The target was a Dilute domain-containing protein from Mesangiospermae.

Target sequence: MRANHVPPFLVCKLFAQIFSFINAQLFNSLLLRRECCSFSNGEYLKAGLAELEQWCHDATEEFVGLAWDEMKHIRQAVGFLVIHQKPKKTLKEITNDLCPVLSIQQLYRISTMYWDNKYGNCCLDMVPCYFKYENYDDLGLKQCYQQFFLIG

Starting minibinder sequence: SDELVDRFIEAARSGNGEEAVALLQRMLAEEDDDDDDDDEEITAADFSGLDPVDVVLLFLYWLFLAQRGPGGRELRKYRRVYRRIRRRLQ

Predicted complex (target, then binder):
Amino acid sequence: MRANHVPPFLVCKLFAQIFSFINAQLFNSLLLRRECCSFSNGEYLKAGLAELEQWCHDATEEFVGLAWDEMKHIRQAVGFLVIHQKPKKTLKEITNDLCPVLSIQQLYRISTMYWDNKYGNCCLDMVPCYFKYENYDDLGLKQCYQQFFLIG
Amino acid sequence: SDELVDRFIEAARSGNGEEAVALLQRMLAEEDDDDDDDDEEITAADFSGLDPVDVVLLFLYWLFLAQRGPGGRELRKYRRVYRRIRRRLQ
Repeated sequence: MRANHVPPFLVCKLFAQIFSFINAQLFNSLLLRRECCSFSNGEYLKAGLAELEQWCHDATEEFVGLAWDEMKHIRQAVGFLVIHQKPKKTLKEITNDLCPVLSIQQLYRISTMYWDNKYGNCCLDMVPCYFKYENYDDLGLKQCYQQFFLIG
Repeated sequence: SDELVDRFIEAARSGNGEEAVALLQRMLAEEDDDDDDDDEEITAADFSGLDPVDVVLLFLYWLFLAQRGPGGRELRKYRRVYRRIRRRLQ
């Protein structure tokens, strides 16, 4: 039996479905598990994503590169986690330029989950400050809104 | 036990990634933490080739590597399931 006997459309579908699954699993972990939502874990994930991206580029098939686009949520969330100058970013810069795929609810959830005592005041102080005036109340409403920020 | 592995292999080879992932998740959920099975490291070189089964296993391996910090026990479960699948393919 020859290698690559599988029809091309099935391989393409397989890549897209798996990348979509990985995107959802990693992204939802950041929204549910505080230990995942840190600068240090962001750096770790960024390195892993960079290795996966390089593997995709080394593959010669175009559909592998197209499947990489399915990873958009986790890629932007990790970029958000590793910003060194978070206090200097405006909410508009974050939503429009850095994380256009992420909703305000998702960015708010990541901001409230973020914890980084190891790096002093490099956390997302400016982003939570902007959200204080939008009446995001964490008295039970966060559990009622999980379906609004989780994907997949 | 081997029935889930056979269904996983068939789903991966048919291009049904959604079912292949669901079956792999079932196998992972059935595993308990067990220190006895963590002696051998799995590397990316173990996934040579582009067989659809290898594609699914490689991406899920990278997923568990990316979560290694809080998910060390998940990586051990993956190693056990991975060996089950590879043994079936031999």

Every structure and binding outcome described here was predicted by computation, and none was measured.

## Mutant 1

The binder mutations V55→M and L63→I, in helix 3, and R68→K, in the loop beyond it, together lowered predicted affinity. Neither the starting design nor the mutant could be placed reliably on the target, so contacts offered no explanation. The starting design remained the running best.

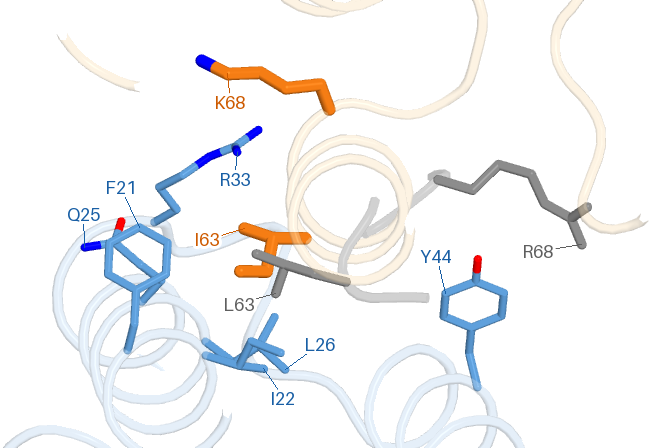
L63→I and R68→K near target F21, I22, Q25, L26, R33 and Y44, with old side chains gray, new ones orange and target residues blue. The close-ups each come from a single predicted structure, whose polar contacts are dashed; the text follows the consensus of the predictions, so the two can differ.

## Mutant 2

With G15→I, in a binder loop, the modelled interface deteriorated. A branched side chain restricts a backbone that glycine leaves flexible, but with both poses uncertain, the cause could not be identified. G15 was retained.

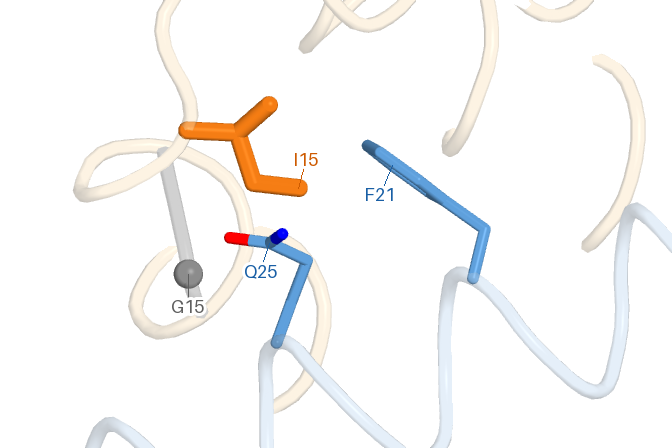
G15→I near target F21 and Q25, with the old binder laid onto the new pose.

## Mutant 3

Q67→L, in helix 3, raised predicted affinity. The binder now had a credible pose, in which L67 lightly touched target L26 and L45. Replacing a polar amide with a hydrocarbon probably suited these two leucines, although the direct contact was small. This mutant became the running best.

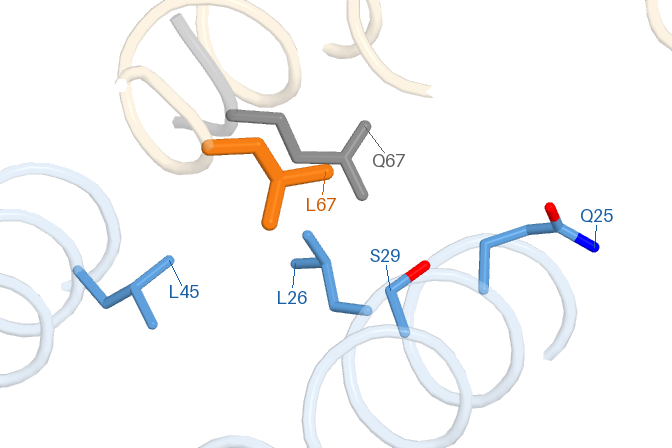
Q67→L beside target Q25, L26, S29 and L45.

## Mutant 4

Predicted affinity fell with L28→F, in helix 2. Binder L28 had rested against target F21, whereas the mutant had no dependable pose. The larger, more rigid ring may not have fitted where leucine did, and the mutation was dropped.

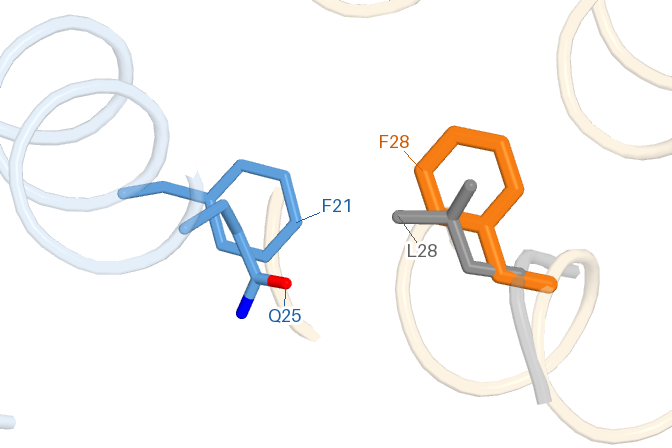
L28→F beside target F21 and Q25.

## Mutant 5

The modelled interface deteriorated with L24→A, also in helix 2. Binder L24 had likewise lain against target F21, and shortening it left the pose uncertain. Alanine presumably covered too little of the ring, or gave the binder's own fold less support. L24 stayed.

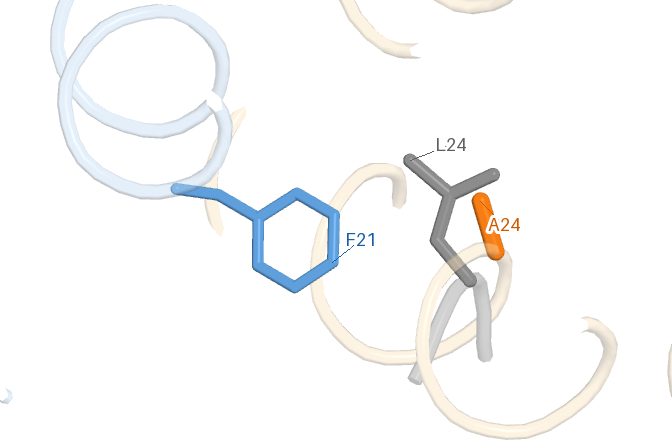
L24→A near target F21, with the mutant laid onto the earlier design's pose.

## Mutant 6

The loop mutation L50→I left predicted affinity about the same. Leucine had grazed target M1, while isoleucine lay against target E61. Trading one contact for another brought no evident benefit, and the running best kept L50.

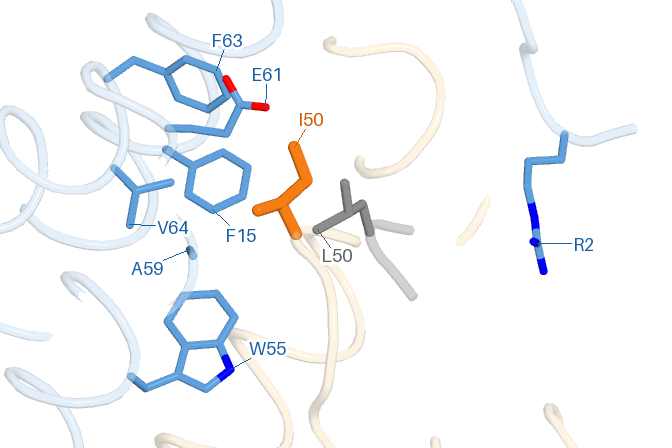
L50→I with target R2, F15, W55, A59, E61, F63 and V64.

## Mutant 7

G49→P, in the same loop, gave much higher predicted affinity. Glycine had made no consistent contact, but proline settled against target W55 and A59. Its ring stiffens the backbone and offers a nonpolar surface well suited to tryptophan, and both properties may have helped.

The pose also shifted. Binder P52 moved from target L14 to V6, binder V56 met target L14, and binder F59 met target I18. Binder L24 left target F21, and binder W62 left target E51. The gain therefore probably reflected a broader reseating as well as the proline's own contacts. This mutant became the running best.

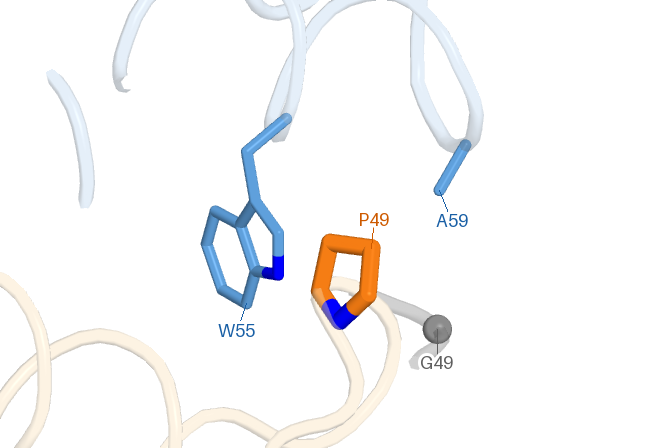
G49→P beside target W55 and A59, with the old binder laid onto the new pose.

## Mutant 8

Predicted affinity dropped sharply with the loop mutation S48→I. Serine had only brushed target W55, yet the mutant could no longer be placed reliably. So faint a contact did not explain the loss, though a bulky, branched residue may have distorted the loop next to binder P49. S48 was kept.

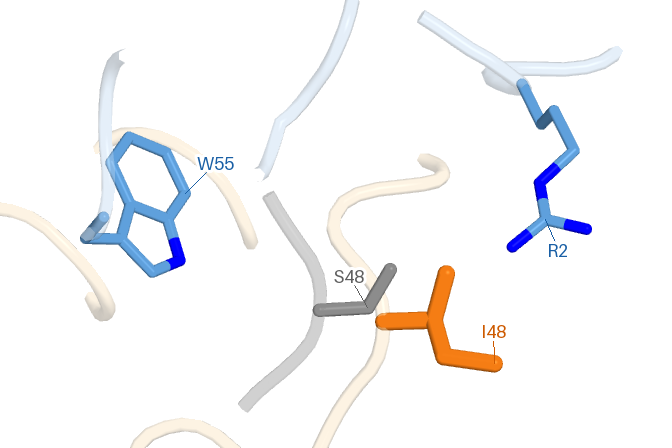
S48→I near target R2 and W55.

## Mutant 9

When A44→S and F47→L in the loop were combined with W62→R in helix 3, the modelled interface deteriorated greatly. Binder A44 had skimmed target W55 and F47 had pressed against it, but neither replacement held a consistent contact. Binder W62 had covered target L26, G48, L49 and L52, of which arginine retained only L52.

The pose shifted, pulling binder P49 off target W55 and A59 and breaking the backbone hydrogen bond from binder G17 to target Q17. New contacts with target Q17, F21 and N41 did not compensate. Placing a charge on a nonpolar patch was a plausible cause, but its effect could not be separated from the loop mutations. None was kept.

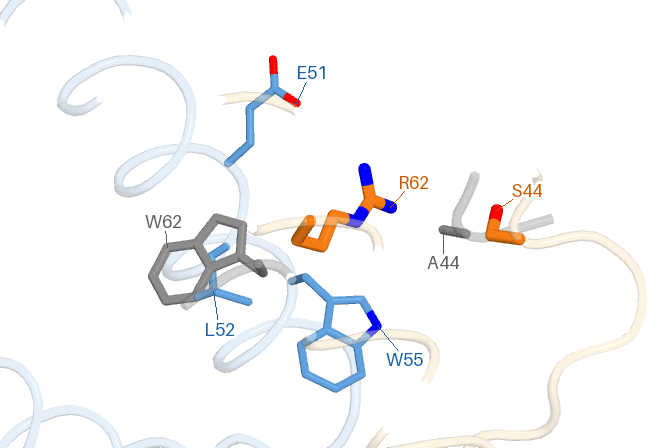
W62→R and A44→S near target E51, L52 and W55, with the old binder laid onto the new pose.

## Mutant 10

V56→A, in helix 3, made predicted affinity much lower. Valine had fitted against target L14 and I18, which alanine scarcely reached. Binder F59 also lost target I22 and C56, and binder E18 lost its backbone hydrogen bond to target Q17. Valine's two methyl groups apparently filled nonpolar space and helped seat the surrounding residues, so V56 stayed.

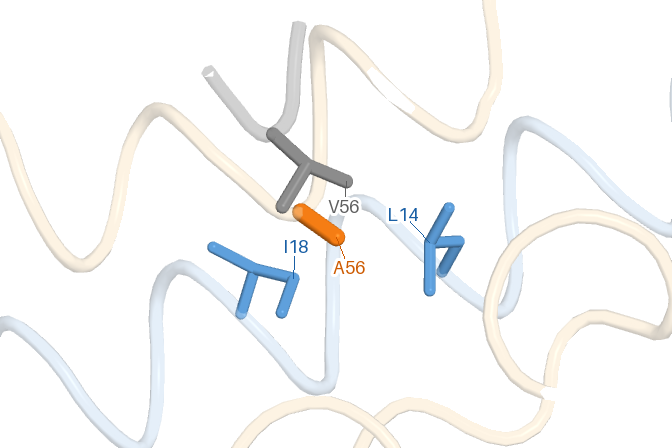
V56→A beside target L14 and I18.

## Mutant 11

Three mutations in helix 3, P52→E, L63→D and L67→M, caused the modelled interface to deteriorate severely. Binder P52 had contacted target V6, and L63 had nestled among target F21, I22, Q25 and L26. Binder L67 had lain against target L26 and made a backbone hydrogen bond to target R33. No credible pose survived. Burying aspartate among mostly nonpolar residues would be costly, although any of the three mutations could have contributed. All were discarded.

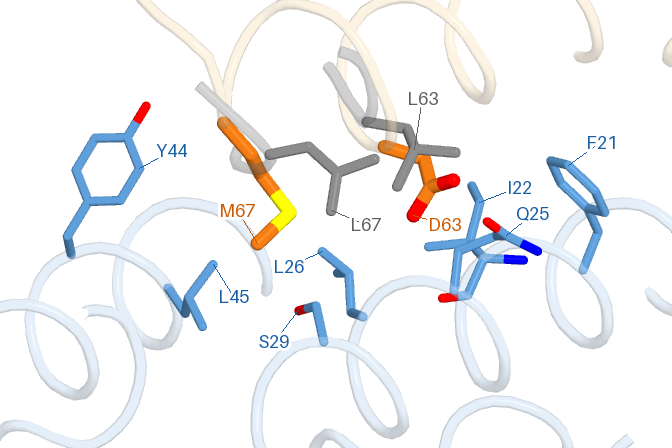
L67→M and L63→D near target F21, I22, Q25, L26, S29, Y44 and L45, with the mutant laid onto the earlier design's pose.

## Mutant 12

Predicted affinity was far lower with R13→K in helix 1, N16→E in the following loop and V56→K in helix 3. Binder R13 had only grazed target V6, and N16 target L14 and Q17, whereas V56 had sat firmly against target L14 and I18. The mutant's pose was unreliable. Given the earlier result with alanine, losing valine's compact nonpolar shape was the likeliest cause, though it was not tested alone here. The running best was unchanged.

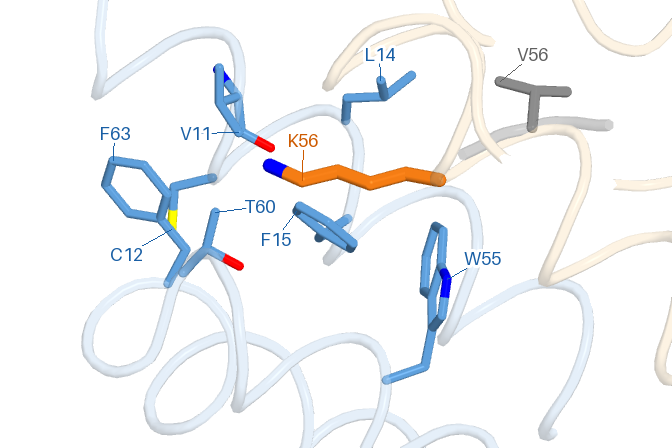
V56→K with target V11, C12, L14, F15, W55, T60 and F63, the mutant laid onto the earlier design's pose.

## Mutant 13

Combining R13→N in helix 1, P49→N in the loop and L65→S in helix 3 lowered predicted affinity greatly. Binder position 13 kept its faint contact with target V6, and S65 made a backbone hydrogen bond to target Y44, which leucine had only brushed. Binder N49, however, lost target A59 and hardly reached W55. As the pose shifted, binder L58 left target W55 and binder F59 left target C56. This pattern suggested, without isolating it, that removing the proline was the main cost. The mutant was set aside.

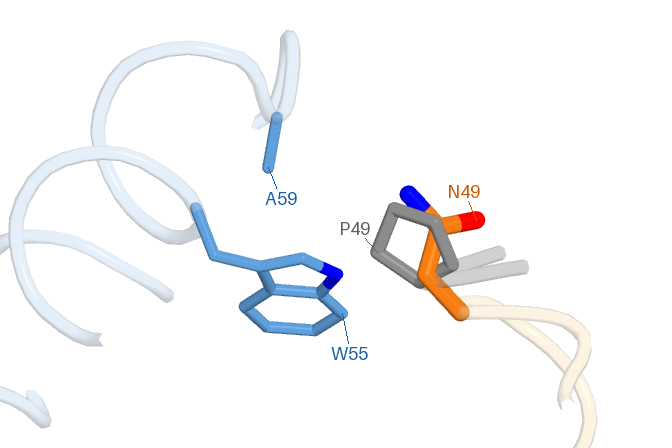
P49→N beside target W55 and A59.

## Mutant 14

The modelled interface improved with the loop mutations N16→D, A44→F and L50→N. Binder F44 lay against target E51 and W55, where alanine had merely skimmed W55. The other two positions stayed peripheral: D16 grazed target Q17 but no longer L14, and N50 brushed target R2 and V6 instead of N4, A59 and T60.

Binder W62 gained contact with target M71 and a hydrogen bond to the backbone of target G48, and binder A66 settled onto target L26. Binder E18 lost its backbone hydrogen bond to target Q17. The added aromatic surface beside W55 was an appealing explanation, but no mutant tested it separately. All three mutations entered the running best.

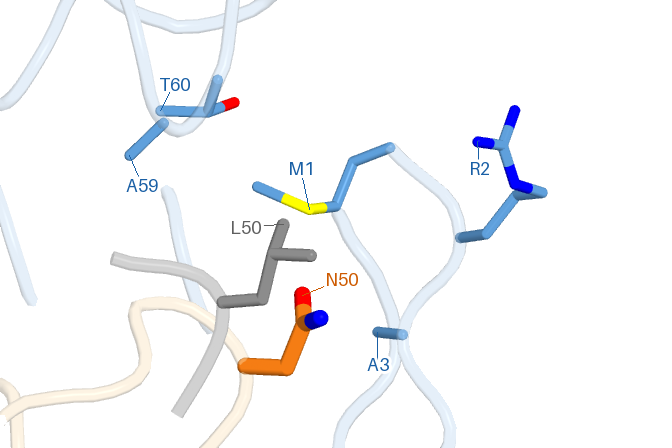
L50→N with target M1, R2, A3, A59 and T60.

## Mutant 15

With F59→L, in helix 3, predicted affinity was essentially unchanged. Leucine preserved the contacts with target F15, I18, F19 and L52 but lost W55 and C56. Meanwhile binder F47 gained side-chain contact and a backbone hydrogen bond with target W55, and binder P49 reached target D58, perhaps offsetting the loss. An aromatic ring thus seemed dispensable in this pocket, though the running best kept F59.

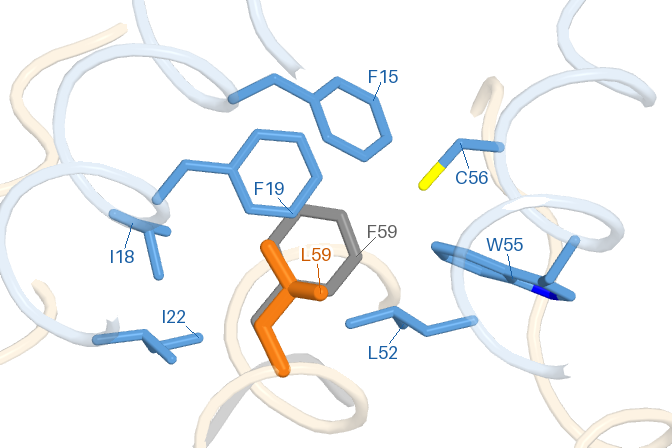
F59→L among target F15, I18, F19, I22, L52, W55 and C56.

## Mutant 16

E18→L and V21→I in helix 2, together with A66→G in helix 3, lowered predicted affinity. Binder L18 lay closer against target Q17 than glutamate had, and I21 added target I18 to valine's contact with F21. Binder F44 also gained target L52, and F47 engaged target W55. In contrast, G66 only grazed target L26, Y44 and L45, where alanine had sat firmly on L26. Losing that methyl group and placing glycine in a helix may have outweighed the gains, but the individual effects were unresolved. The mutations were not kept.

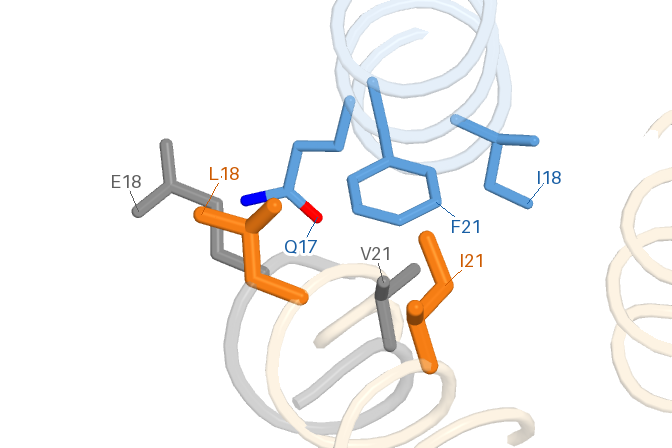
V21→I and E18→L beside target Q17, I18 and F21.

## The final design

The best design overall was mutant 14, carrying N16→D, A44→F, G49→P, L50→N and Q67→L. Its interface was confidently modelled, and its predicted affinity was far higher than that of the starting design.

Final sequence: SDELVDRFIEAARSGDGEEAVALLQRMLAEEDDDDDDDDEEITFADFSPNDPVDVVLLFLYWLFLALRGPGGRELRKYRRVYRRIRRRLQ

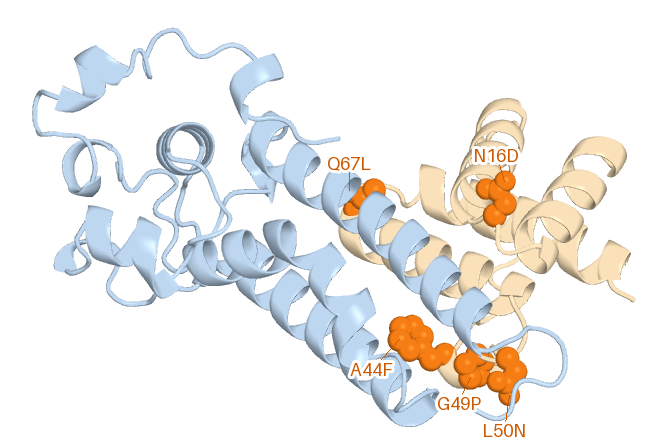
The final complex, with the target pale blue, the binder pale orange and side chains that differ from the start as orange spheres.

## What the target wants

The predictions favored a nonpolar face on binder helix 3 laid across the target's helices. Binder V55 and V56 covered target L14, F15 and I18, with valine clearly preferred to alanine at 56. Position 59 accepted phenylalanine or leucine in the pocket of target F15, I18, F19 and L52. Binder W62, L63, A66 and L67 surrounded target L26, and leucine outperformed glutamine at 67.

Target W55 formed a second anchor, favoring proline at binder position 49, supported by F44 and L58. At the edges, binder V21 and Q25 covered target F21, while the backbones of binder G17, L65 and L67 hydrogen-bonded to target Q17, Y44 and R33, respectively.

The predictions argued against shrinking binder V56 or putting isoleucine at 48 and, in the earlier pose, against L24→A and L28→F. They also disfavored charges at 56, 62 and 63, asparagine at 49 and glycine at 66, although that evidence came only from combined mutations.